The target is bacterial acylphosphatase: MSIARRIVVRGRVQGVYFREGMRAEADRLGVSGWMRNLADGSVEAFLQGKPQAVEGLLEWAHRGPPMARVDGVQVKESHPDPGIEGFNRLPST

The starting binder is a nanobody, numbered sequentially along its chain: QVQLVESGGGLVQAGGSLRLSCGASGTTVSKYSMGWYRQASGKQRELVASIFRLGGTNYADSVKGRFTISRDNAKNTVYLQMNSLKPEDTAVYYCKALDLYSSESPEYWGQGTQVTVSS

Predicted starting complex, target first:
Amino acid sequence: MSIARRIVVRGRVQGVYFREGMRAEADRLGVSGWMRNLADGSVEAFLQGKPQAVEGLLEWAHRGPPMARVDGVQVKESHPDPGIEGFNRLPST
Amino acid sequence: QVQLVESGGGLVQAGGSLRLSCGASGTTVSKYSMGWYRQASGKQRELVASIFRLGGTNYADSVKGRFTISRDNAKNTVYLQMNSLKPEDTAVYYCKALDLYSSESPEYWGQGTQVTVSS
């Protein structure tokens, strides 16, 4: 059974390899979805997969890679999208 | 008001074992991602182990196979079983509770318990 979450990560999270770290962790946990930089400096992501895997990636997102400073993570429930494979970068907005 | 209190630290010979406990009051541990962190003198605090609200776990590579995190919801307590201890495991160990789903991201920390592993 899959769950989905839409998140926005705030802080010093762009230009610090956040998306690269998040993809690596998503691959390790078996989470699919996407991520993108937002114009206000935050990172937006959609996470889906087994509940334990999604929560593992959420916990990682609260820490981020070594160079990041995560100030907060907004989390909203969402619905799994079976059309998404892998964990992909989307264009920045 | 959430409070976390660690216990079970102490002095132990290399190769020995300890079990740390983190008791919670003012909340239930089952609502949080619970974790153990450690800080050796002069070093940054590092993640040791975490147990997610839904039961998954994560371990630092340096402790995999030796340490086990667990949760007893009836006792409102999280444990860290530490086996095959090494001098480099010497640190103050802290319990953390993180609400993954609060946008304000409240995290709660215990006061720490000292673990000293003698060679």

All structures and binding outcomes here are computed predictions, with no affinity measurements behind them.

Does binding get worse or better with the binder change Arg53Pro?

Prediction: Better, most likely. In CDR2, Arg53 makes a salt bridge and a backbone hydrogen bond to Glu55 on a target helix, whereas proline simply packs against it. Binder Ser103 also gains a backbone hydrogen bond to target Arg10. Proline may stiffen the loop enough to outweigh the lost bonds. This candidate becomes the current lead.

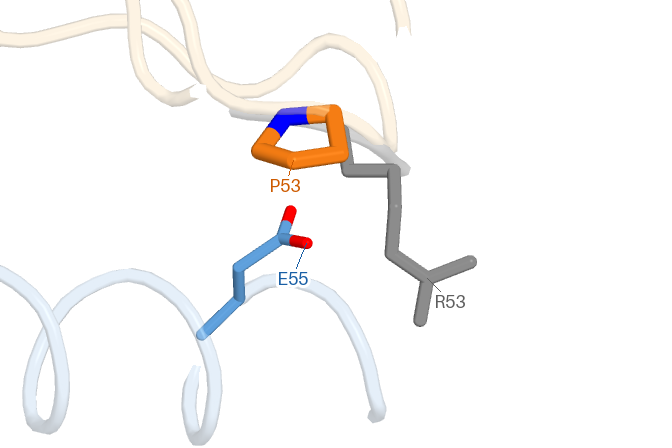
Arg53Pro beside target Glu55, with the old side chain gray, the new one orange and the target blue. Throughout, dashed lines are the polar contacts of just the one model drawn; only those that persist from model to model count as bonds in the text.

Does Ser33Thr reduce how well the binder holds the target?

Prediction: Yes, the hold is greatly reduced. Ser33, in CDR1, only grazes target Glu59, and with threonine the binder cannot be placed reliably. The added methyl group may not fit. The current lead stays.

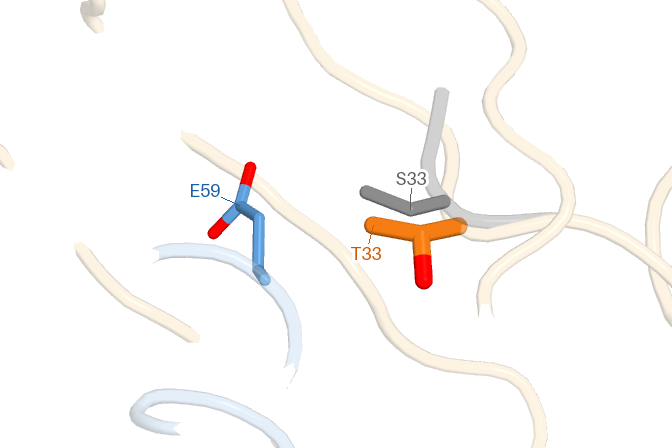
Ser33Thr beside target Glu59.

Are Ser102Arg, Ser103Glu and Glu104Ala together likely to make the binder stickier?

Prediction: Yes, likely stickier. In CDR3, Glu103 replaces serine's backbone hydrogen bond to target Arg10 with a salt bridge. Its packing extends along the target strand from Gln74 to Gly72 and Val73, and it bonds backbone to backbone with Val73. Positions 102 and 104 make only glancing contact before and after.

Elsewhere, binder Ser33 and Ser50 gain hydrogen bonds to target Glu59, while some contacts with target Gln52 and His62 go. Glu103 plausibly contributes, but its effect is not isolated. All three changes enter the current lead.

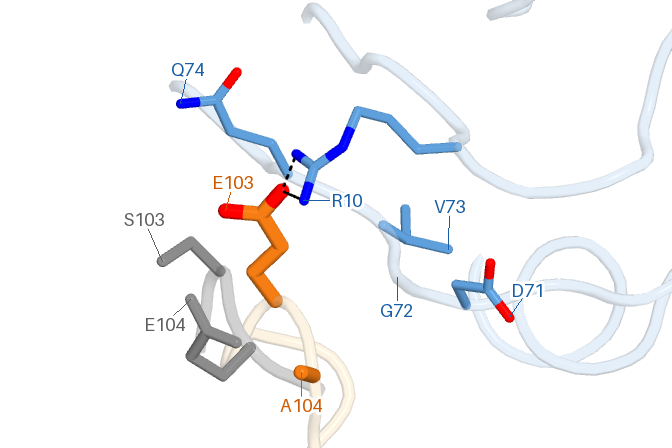
Ser103Glu and Glu104Ala with target Arg10 and Asp71 through Gln74.

Should Gly56Thr be considered a gain-of-binding change?

Prediction: No, it loses a great deal of binding. Either residue at this CDR2 position only brushes target Gln52. Binder Leu54 and Leu100 gain some packing, but Ser33 and Ser50 lose their hydrogen bonds to target Glu59, suggesting that a side chain here disturbs how the loops sit. Glycine stays.

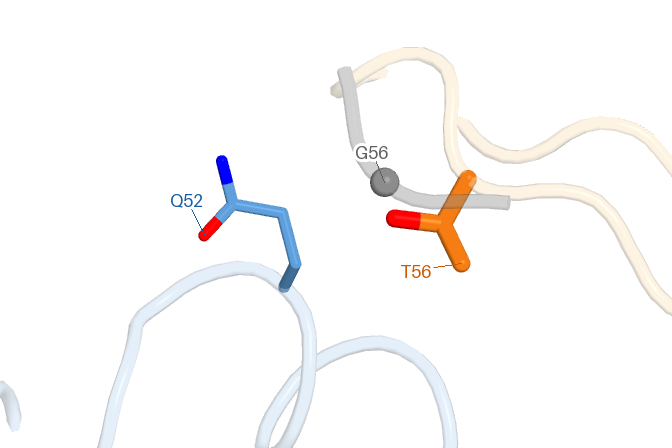
Gly56Thr beside target Gln52.

Is Gly56Glu a gain or a loss for binding?

Prediction: Seemingly a large loss. Glutamate packs against target Gln52, which glycine hardly reaches, yet the same hydrogen bonds to target Glu59 disappear. The position may need glycine's small size or its unusual backbone freedom, and the current lead keeps it.

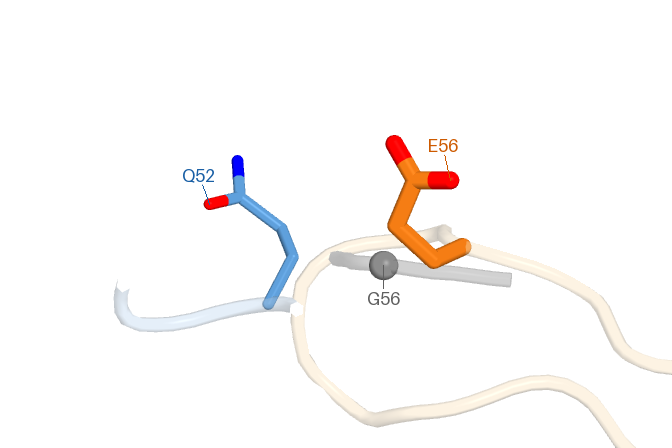
Gly56Glu beside target Gln52.

Which direction does binding move with Leu54Gly?

Prediction: Sharply downward. Leu54, in CDR2, rests against target Pro51 and Glu55 and makes a backbone hydrogen bond to the latter. Glycine keeps no lasting contact. The binder shifts, and its Glu103 loses both the packing against target Gly72 and the backbone bond to Val73. Leucine appears to anchor the binder and is retained.

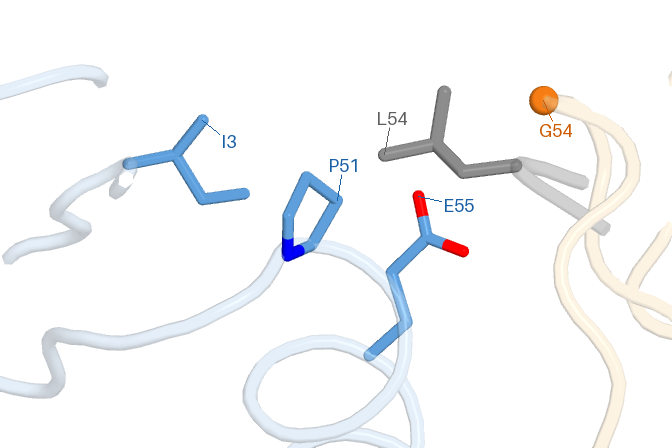
Leu54Gly with target Ile3, Pro51 and Glu55.

Does binding get worse or better with Leu54Phe?

Prediction: Worse, most likely. Phenylalanine preserves leucine's contacts with target Pro51 and Glu55, which may be why it costs less than glycine. However, binder Glu103 again loses its backbone bond to target Val73. The larger, flat ring may seat the binder less well, so leucine stays.

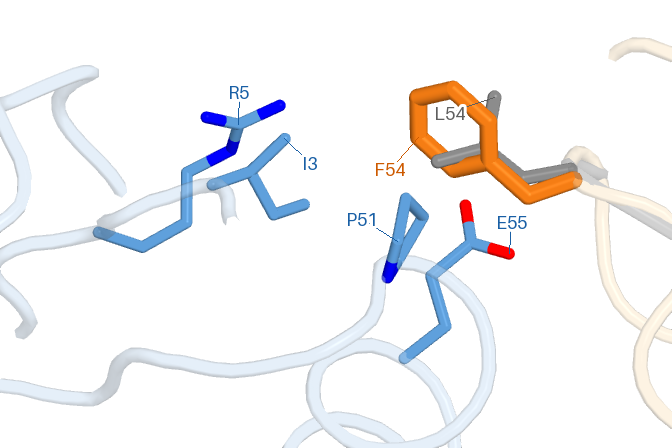
Leu54Phe with target Ile3, Arg5, Pro51 and Glu55.

Do Pro53Thr, Glu103Pro and Glu107Gln together reduce the binder's hold?

Prediction: Yes, by a wide margin. Thr53 hydrogen-bonds to target Glu55 in place of proline's packing, and position 107 has no lasting contact either way. Pro103 gives up the salt bridge to target Arg10 and only skims Gly72 and Val73. The backbone pairing with Val73 also goes, consistent with proline's restricted shape and missing amide hydrogen. Position 103 is the likeliest cause, though the changes are not separated. None is kept.

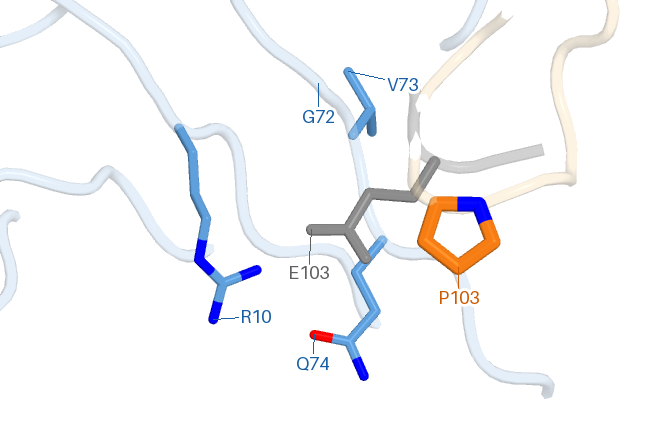
Glu103Pro with target Arg10, Gly72, Val73 and Gln74.

Is Leu100Pro likely to make the binder stickier?

Prediction: No, likely far less sticky. Leu100, in CDR3, lies across Glu55, Leu58 and Glu59 of the target helix. Proline keeps the backbone hydrogen bond to target His62 but no longer packs against Glu55, and binder Tyr101 loses its packing with target Val75. Target Glu59 gains a salt bridge to binder Lys96 but loses its hydrogen bonds to Ser33 and Ser50. Proline may cover too little of the helix or bend the loop, and it is not adopted.

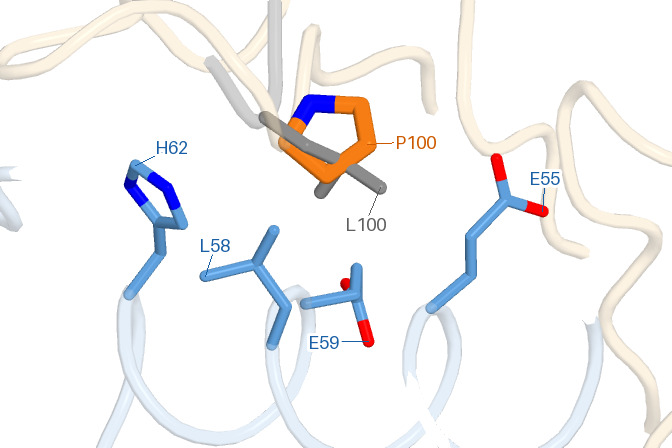
Leu100Pro with target Glu55, Leu58, Glu59 and His62.

Should Ser33Asn be considered a gain-of-binding change?

Prediction: No, it loses binding heavily. Asparagine hydrogen-bonds to target Glu59 as serine does, and binder Asn58 gains a bond to the same residue, so the contacts do not explain the result. Together with the threonine candidate, it suggests a size limit at position 33. Serine stays.

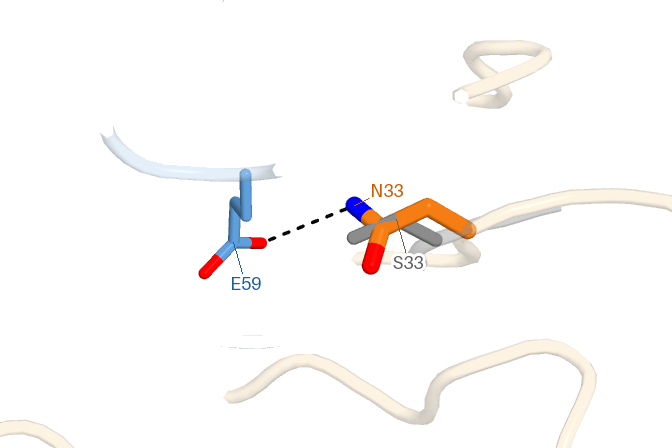
Ser33Asn beside target Glu59.

Is Ala104Lys a gain or a loss for binding?

Prediction: Seemingly neither; about a wash. Both residues only graze target Asp71 and Gly72, and lysine forms no salt bridge with the aspartate. An opposite charge nearby apparently adds little unless the groups meet. The current lead keeps alanine.

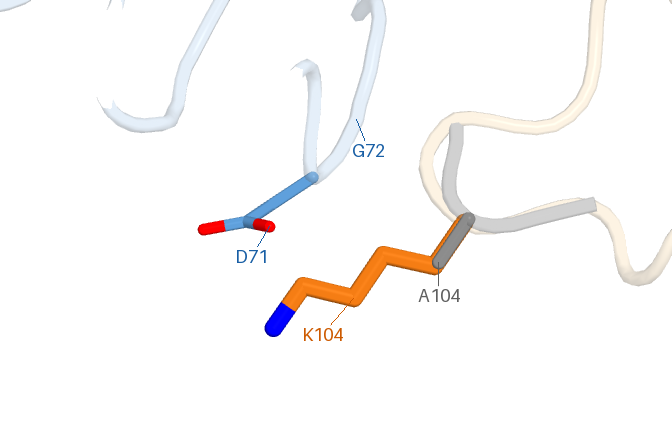
Ala104Lys with target Asp71 and Gly72.

Which direction does binding move with Leu100Ile?

Prediction: Upward. Isoleucine retains leucine's packing against target Glu55, Leu58 and Glu59 and its backbone hydrogen bond to His62, and now packs against His62 too. Binder Phe52 gains contact with target Gln52, and binder Lys96 forms a salt bridge with target Glu59, although Ser50 loses its bond there. Branching nearer the backbone may fit the same hydrophobic bulk more snugly to the helix. This candidate becomes the current lead.

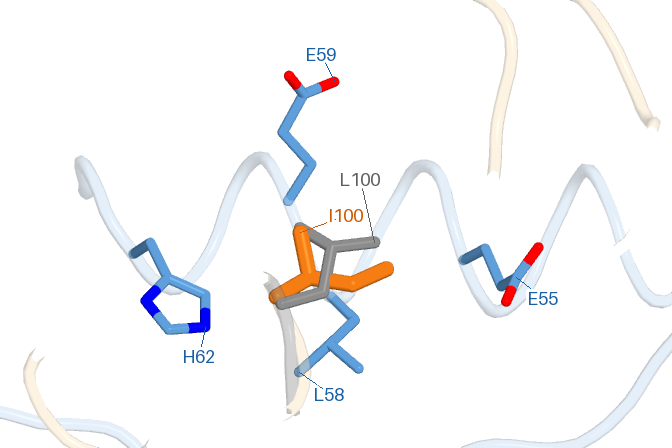
Leu100Ile with target Glu55, Leu58, Glu59 and His62.

Does binding get worse or better with Phe52Asp, Ile100Arg and Tyr101Phe?

Prediction: Much worse, most likely. In the current lead, Phe52 covers target Gln52, Glu55, Gly56 and Glu59, Ile100 lies on the same helix, and Tyr101 hydrogen-bonds to target Glu55. The candidate has no reliable placement, so its contacts are unknown. Replacing hydrophobic residues with charges, including an aspartate facing glutamates, could hurt, as could losing the tyrosine hydroxyl. None of the changes is kept.

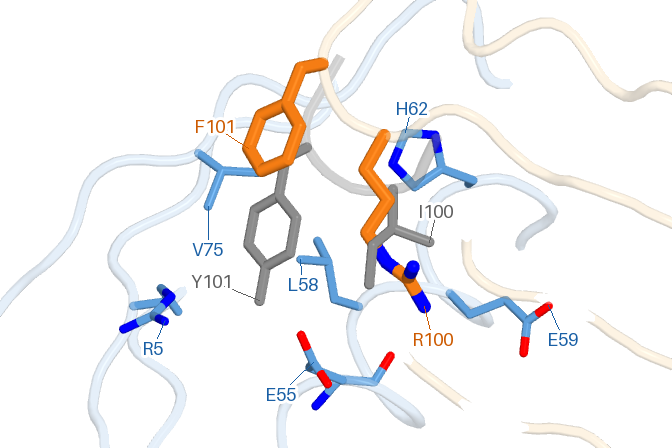
Ile100Arg and Tyr101Phe laid onto the current lead's pose, with target Arg5, Glu55, Leu58, Glu59, His62 and Val75.

Do Ser33Arg, Leu98Thr and Tyr101Phe together loosen the binder's hold?

Prediction: Yes, severely. The binder sits differently on the target. Arg33 loses serine's hydrogen bond to target Glu59 and only brushes His62, while Thr98 loses leucine's packing against that histidine. Phe101 still lies against target Glu55 and Leu58, but lacks tyrosine's hydrogen bond and its contact with Val75. Any of these losses could contribute, and the current lead stays.

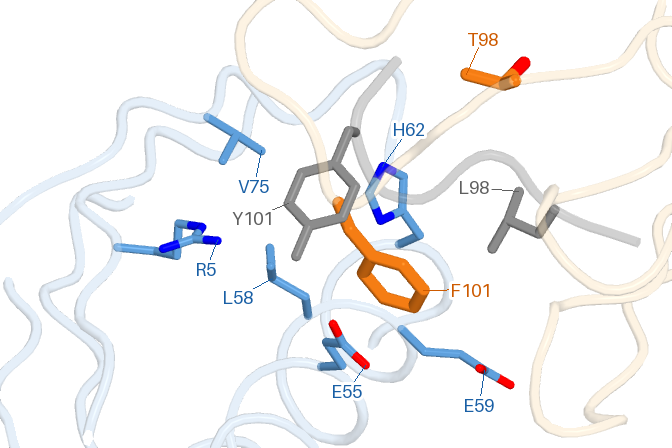
Tyr101Phe and Leu98Thr with target Arg5, Glu55, Leu58, Glu59, His62 and Val75.

Are Thr57Ser, Asp99Leu and Ile100Tyr likely to make the binder stickier?

Prediction: No, likely much less sticky. Thr57 and Asp99 only skim target Gln52 and His62, respectively, whereas Ile100 packs broadly against the helix. Tyrosine may be too bulky there, but with no dependable model of this complex and several changes at once, the cause is uncertain. The candidate is dropped.

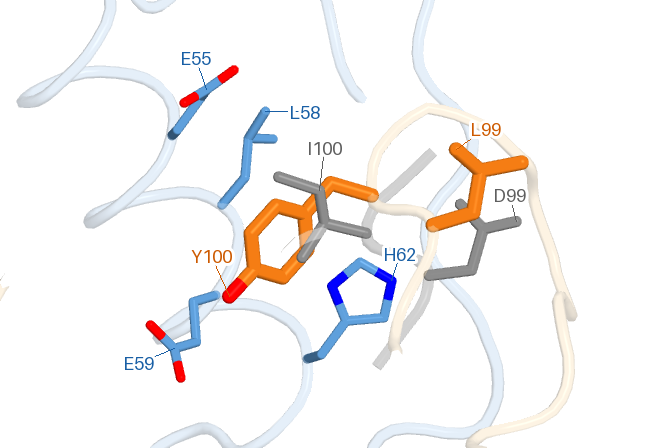
Ile100Tyr and Asp99Leu with target Glu55, Leu58, Glu59 and His62.

Should Tyr101Val be considered a gain-of-binding change?

Prediction: No, binding falls steeply. Valine still packs against target Glu55 and Leu58 and gains a backbone hydrogen bond to Arg5, but loses tyrosine's bond to Glu55 and its reach to Val75. The binder shifts, its Phe52 leaving target Gln52 and Glu55 for His62 and Arg63. Tyrosine seems to fix the binder's position along the helix, and it is retained.

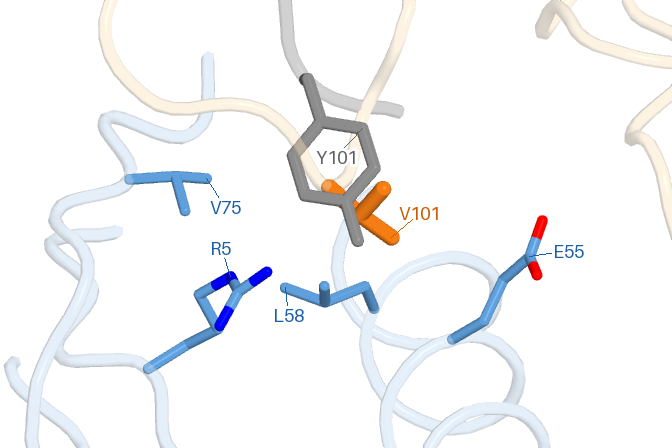
Tyr101Val with target Arg5, Glu55, Leu58 and Val75.

The best design carries Arg53Pro, Leu100Ile, Ser102Arg, Ser103Glu and Glu104Ala. It has a confidently modelled interface and is predicted to bind far better than the starting nanobody.

Its sequence is: QVQLVESGGGLVQAGGSLRLSCGASGTTVSKYSMGWYRQASGKQRELVASIFPLGGTNYADSVKGRFTISRDNAKNTVYLQMNSLKPEDTAVYYCKALDIYREASPEYWGQGTQVTVSS

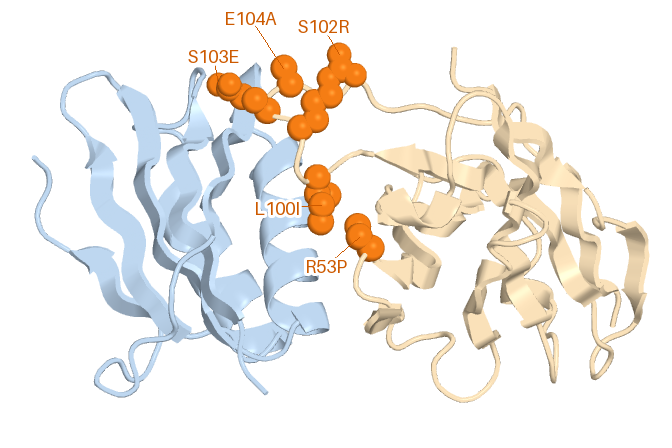
The final complex, with the target pale blue, the binder pale orange and side chains that differ from the start as orange spheres.

Against this target, the predictions favor close hydrophobic packing along the helix from Pro51 to His62, supplied by binder Phe52, Pro53, Leu54, Leu98, Ile100 and Tyr101. Shape matters: leucine is preferred to phenylalanine at 54, isoleucine to leucine at 100, and tyrosine to valine at 101. The favored design also gives the target's charges polar partners, with binder Tyr101 meeting Glu55, Ser33 and Lys96 meeting Glu59, and Glu103 meeting Arg10 while pairing with the target strand at Val73.

The predictions argue against enlarging binder Ser33 or Gly56, shrinking Leu54 or Tyr101, and placing proline at 100. Charges at 52 or 100, tyrosine at 100 and proline at 103 also look unfavorable, though they appear only alongside other changes. Position 104 accepts alanine and lysine about equally.